# Substitutions in a minibinder against a phosphomevalonate dehydratase small subunit-like protein

The target was the phosphomevalonate dehydratase small subunit-like domain-containing protein from Nitrososphaerota.

Target sequence: MIINNCKKIVGGSGEGPALVTAQPINFLSMVDAKTGKITDPMHELYKKSLKGVVLVFPYAIGSSVGAYSIYSTREYGVAPSAVVCYKTDITTASGCAIADIPVVDLPKGAPPIKQGSIAKVEADAGRITVKV

Starting binder sequence: GLKAQKAKVKKQMEVVKKHLQKLFRELKKLDIMLEAAKGGGNKKEIMAQKKKVLAKAAGYMKQMQALLLEHAAIEKAEEKVAAANNN

All structures and binding effects described here came from computation rather than measurement.

1. Binding to the target under K17->S was predicted to be severely impaired. In the binder's first helix, K17 had rested against target I98 and formed a salt bridge with target D100. Serine is short and uncharged, so it probably could do neither, and the mutant could not be placed reliably on the target. The starting sequence remained the working design.

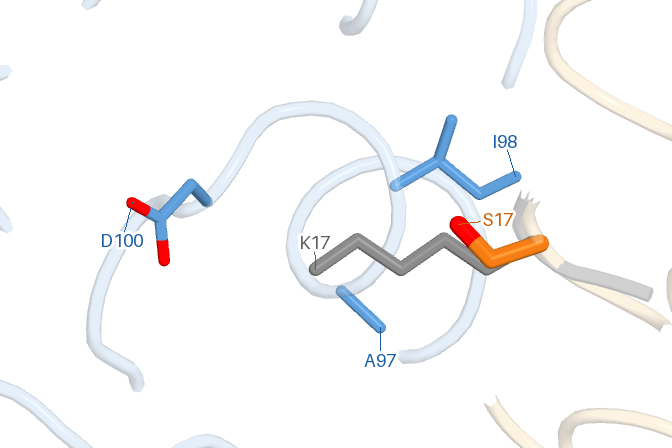
Binder K17->S near target A97, I98 and D100, with the old side chain gray, the new one orange and target residues blue. The close-ups each come from a single predicted structure, whose polar contacts are dashed; the discussion ignores those that don't recur across predictions.

2. The I32->E/L54->Q mutant was predicted to be better able to bind the target. Neither original residue had made a lasting target contact. E32, in the first helix, now formed a hydrogen bond with target Y76, while Q54, in the second, stayed out of the interface. Binder R25 also gained a hydrogen bond to target Y71 and contact with target E75, and binder M64 left target S94. The new polar contacts may have helped, but neither substitution was tested alone. Both were carried forward.

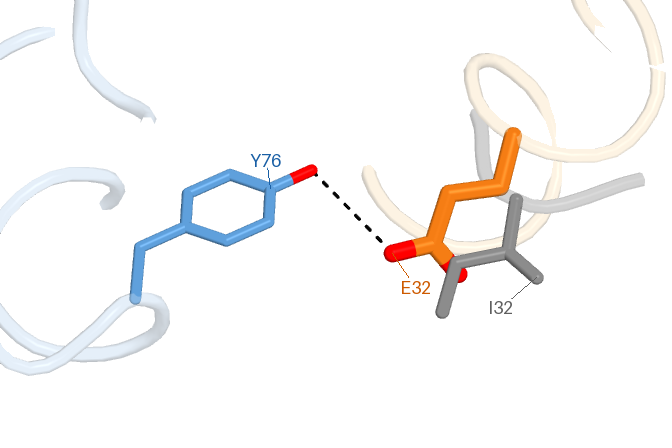
Binder I32->E beside target Y76.

3. Consider next L27->R, which helped predicted binding. Both leucine and arginine lay against target Y68 from the first helix, so a change of partners did not explain the gain. Arginine's flat, charged guanidinium group can interact favorably with an aromatic ring, which offered a possible reason. R27 joined the working design.

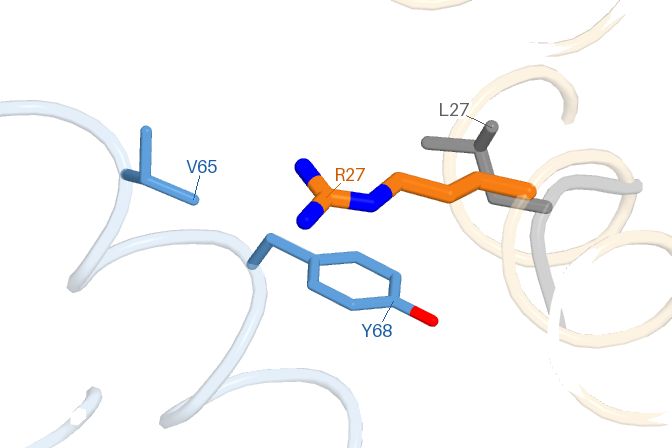
Binder L27->R with target V65 and Y68.

4. Q21->I in the binder was expected to lower affinity sharply. Q21, in the first helix, had touched target Y71 and formed a hydrogen bond with the backbone of target I98. Isoleucine touched both residues but had no polar group for that bond, the likeliest cause of the loss. Other contacts shifted, including a new salt bridge from binder R25 to target E75, without making up the difference. Q21 was retained.

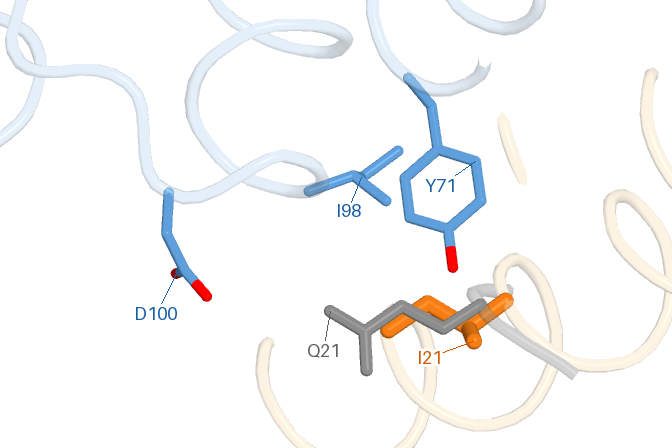
Binder Q21->I among target Y71, I98 and D100.

5. The computed effect of Q65->I on binding, judged against the working design, was a large reduction. This second-helix position still met target I90, but neighboring binder L68 no longer did. The branched isoleucine may have disturbed the fit around target I90, despite being more hydrophobic than glutamine. The substitution was dropped.

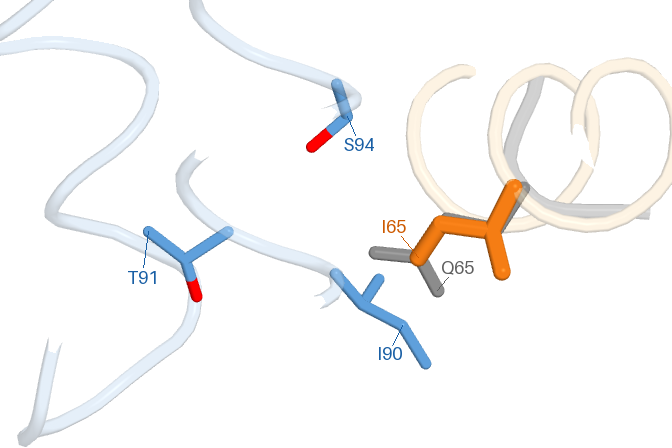
Binder Q65->I near target I90, T91 and S94.

6. In terms of predicted binding, R27->K was a step backward from the working design. Lysine kept the positive charge and the contact with target Y68, and binder M61 gained a contact with target I98. Since arginine outperformed both leucine and lysine, the guanidinium group itself seemed to suit the tyrosine ring. R27 stayed.

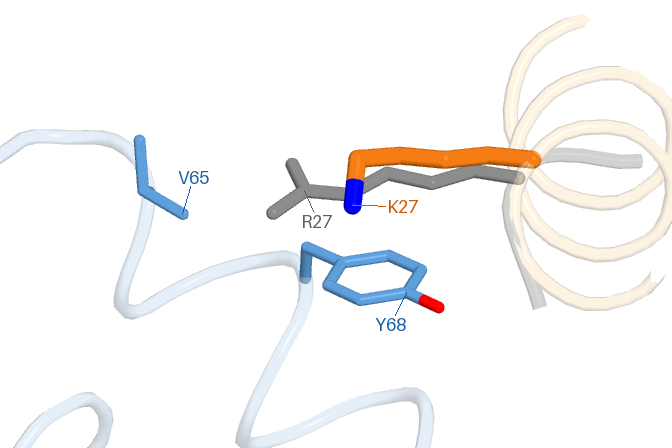
Binder R27->K with target V65 and Y68.

7. Modelled binding under F24->Y/L68->K was greatly impaired. In the first helix, Y24 kept phenylalanine's contacts with target A67, Y68, Y71 and I98. In the second, L68 had covered target I90, A93 and S94, of which lysine reached only A93. Binder R25, M61 and L69 also lost their respective contacts with target E75, A67 and I90. Placing either a hydroxyl or a charge against these largely nonpolar surfaces could have been costly, and the pair did not separate the two effects. Neither substitution was kept.

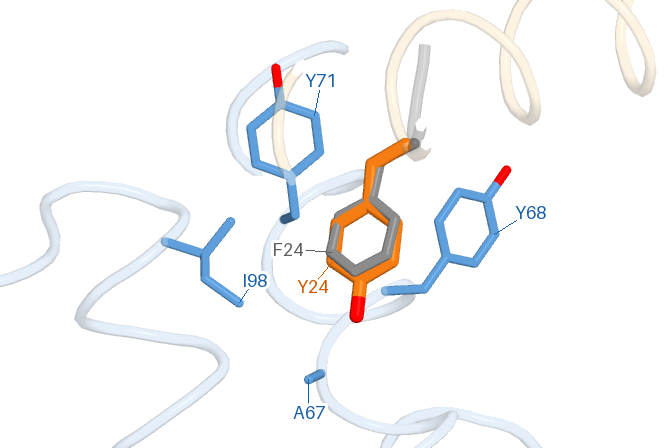
Binder F24->Y among target A67, Y68, Y71 and I98.

8. The L20->S substitution was predicted to leave the binder less able to bind the target. Serine still touched target I98 from the first helix, but presumably buried less of its hydrophobic surface than leucine had. Added contacts elsewhere, including binder M61 with target I98 and binder M64 with target S94, did not compensate. L20 was retained.

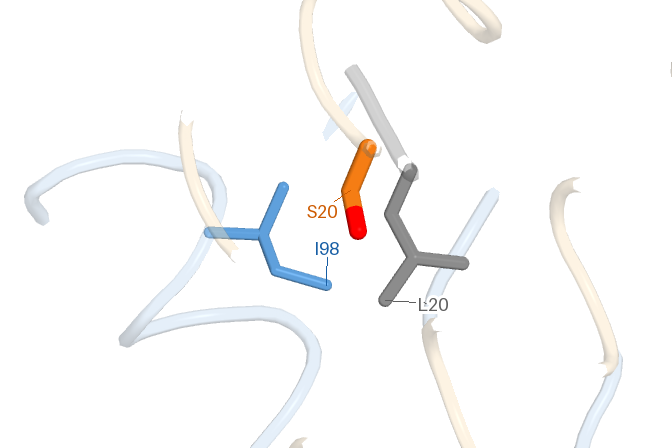
Binder L20->S beside target I98.

9. Now take Q65->K, which hurt computed binding. Lysine lay against target I90 as glutamine had, and the contacts offered no explanation. With both a branched hydrophobic residue and a charged one faring worse, the position appeared to prefer glutamine's neutral amide. The working design was unchanged.

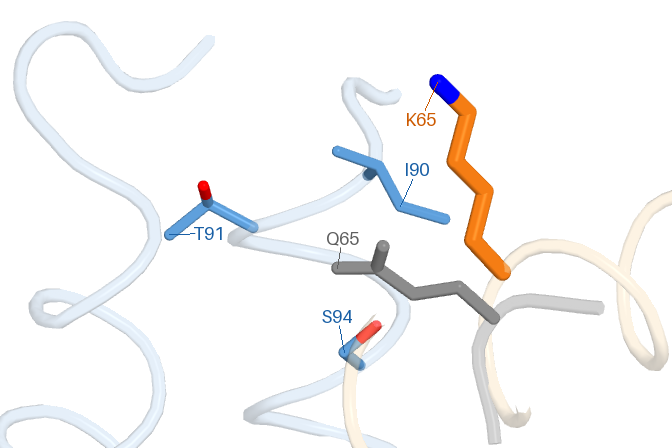
Binder Q65->K near target I90, T91 and S94.

10. F24->R in the binder was expected to lower affinity steeply. The phenyl ring had nestled among target A67, Y68, Y71 and I98, whereas the mutant yielded no dependable model of the complex. This aromatic and aliphatic patch probably could not accommodate a buried charge. F24 was kept.

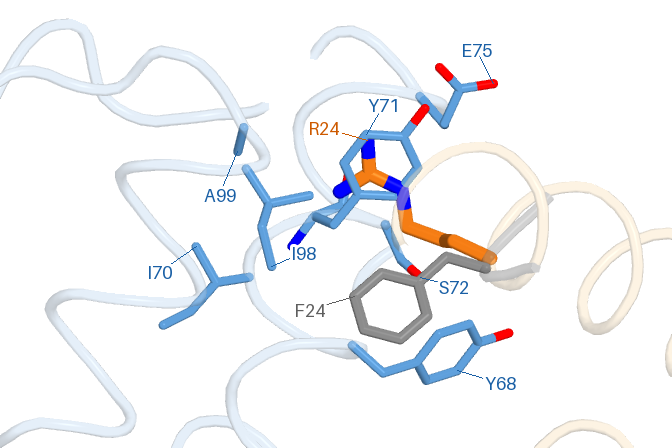
Binder F24->R, overlaid on the earlier design's pose, with target residues including Y68, Y71 and I98.

11. Judged against the working design, the predicted effect of K17->R was a large reduction in binding. Arginine stayed against target I98 and added hydrogen bonds to the backbone of target A97 and I98, but the salt bridge to target D100 disappeared. Positive charge alone was apparently insufficient, and lysine seemed to place that charge where the aspartate could pair with it. K17 stayed.

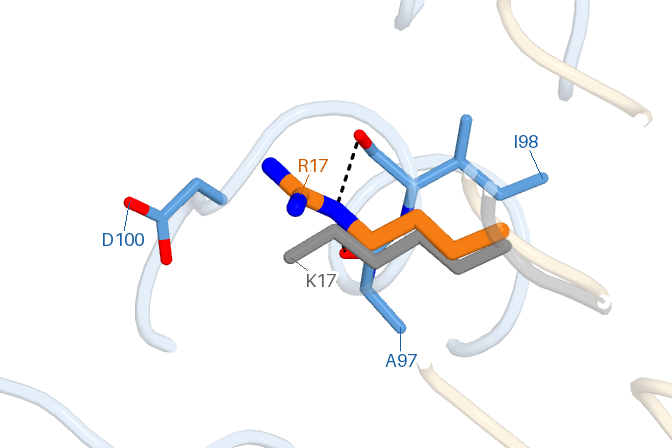
Binder K17->R with target A97, I98 and D100.

12. In terms of modelled binding, K28->I was an improvement over the working design. K28, in the first helix, had touched target E75 and Y76 and made a backbone hydrogen bond to target Y68. That bond was no longer seen, but isoleucine fitted against a broader surface formed by target Y68, Y71, S72, E75 and Y76. A compact hydrophobic side chain probably suited these clustered tyrosines better than a flexible, charged one. I28 was carried forward.

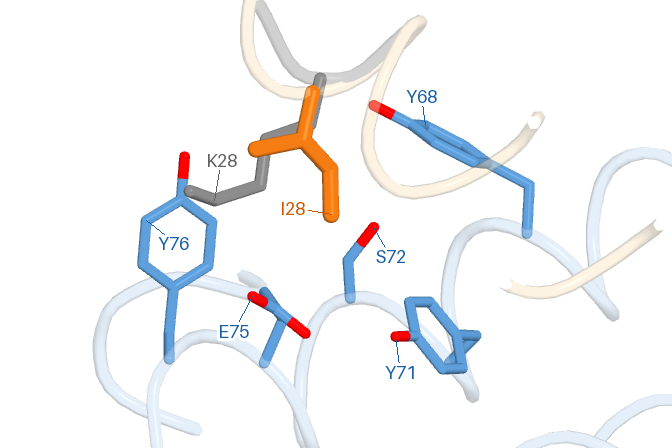
Binder K28->I among target Y68, Y71, S72, E75 and Y76.

13. Binding under K17->Q/Q21->Y was predicted to be strongly impaired, and no trustworthy bound arrangement emerged. The pair removed both the lysine that paired with target D100 and the glutamine that bonded to the backbone of target I98. Earlier mutants suggested that either loss could matter, although their shares here were unknown. Both substitutions were discarded.

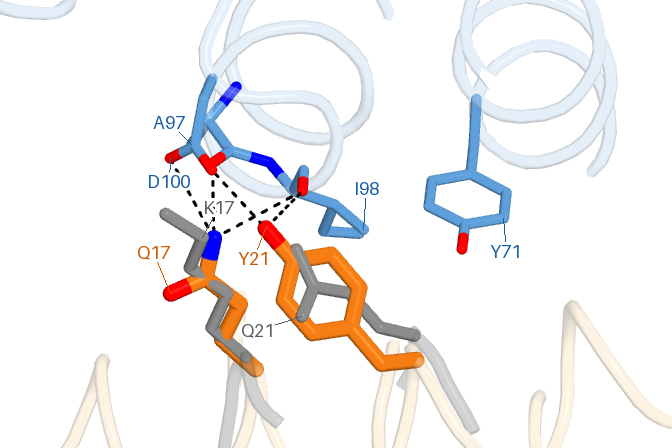
Binder K17->Q/Q21->Y near target Y71, A97, I98 and D100.

14. The K17->H mutant was expected to be far less able to bind the target. Histidine touched target I98 and formed hydrogen bonds with target D100 and the backbone of target A97 and I98, while binder F24 lost contact with target A67. Histidine is mostly uncharged at neutral pH, and its hydrogen bonds seemed a poor replacement for lysine's salt bridge. K17 was again retained.

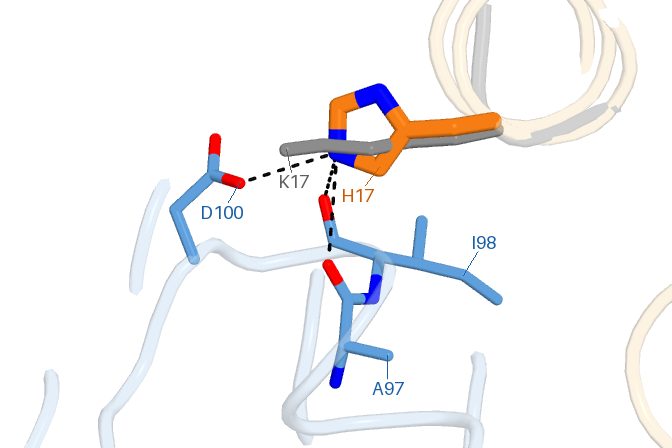
Binder K17->H with target A97, I98 and D100.

15. Turn to K17->M/L68->T, which badly hurt predicted binding. The binder's position on the target became uncertain. Methionine lacked the charge to pair with target D100, and threonine offered less nonpolar surface than leucine to target I90, A93 and S94. Either or both could have been responsible, and neither was kept.

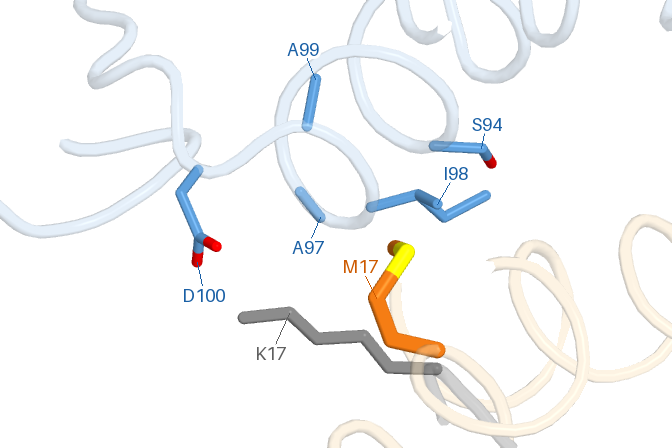
Binder K17->M, overlaid on the earlier design's pose, with target residues including A97, I98 and D100.

16. E35->Q in the binder was expected to leave affinity essentially intact. E35, late in the first helix, had formed a salt bridge with target K34, whereas glutamine found no lasting partner. This ion pair apparently contributed little, perhaps because water competed for both charges. The working design kept E35.

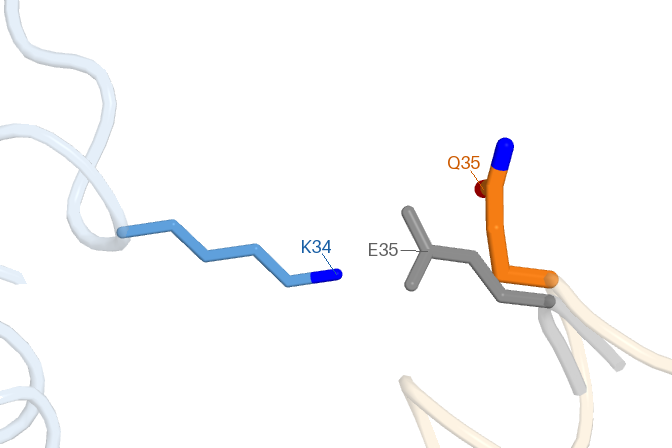
Binder E35->Q beside target K34.

The best design overall was mutant 12, which carried L27->R/K28->I/I32->E/L54->Q. Its complex was modelled with confidence, and its predicted binding was far better than that of the starting binder.

Final binder sequence: GLKAQKAKVKKQMEVVKKHLQKLFRERIKLDEMLEAAKGGGNKKEIMAQKKKVQAKAAGYMKQMQALLLEHAAIEKAEEKVAAANNN

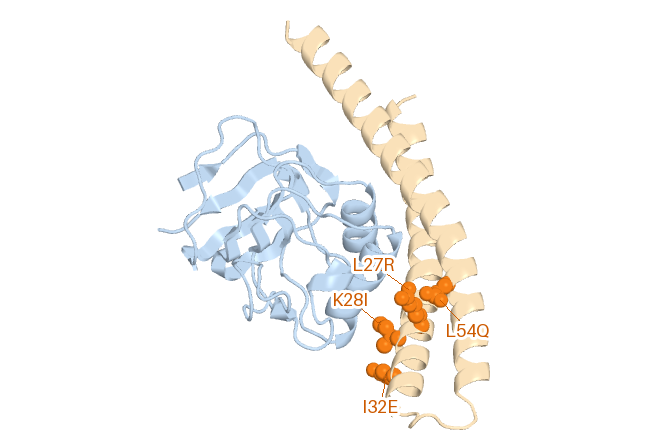
The whole final complex, with the target pale blue, the binder pale orange and side chains that differ from the start as orange spheres.

The predictions favored a binder whose first helix covered target I98 and the nearby tyrosines with hydrophobic side chains: leucine at 20, phenylalanine at 24 and isoleucine at 28. Around these they favored specific polar residues, with binder K17 paired to target D100, binder Q21 bonded to the backbone of target I98, and binder R27 against target Y68. Binder E32, which reached target Y76, was supported only jointly with binder Q54. On the second helix, Q65 was preferred against target I90, and L68 probably contributed there too, although it was never varied alone.

The predictions disfavored every tested replacement of binder K17, even arginine. They also argued against losing the amide at binder positions 21 or 65, shrinking L20 to serine, exchanging R27 for lysine, or putting arginine at 24. The salt bridge from binder E35 to target K34, by contrast, appeared dispensable.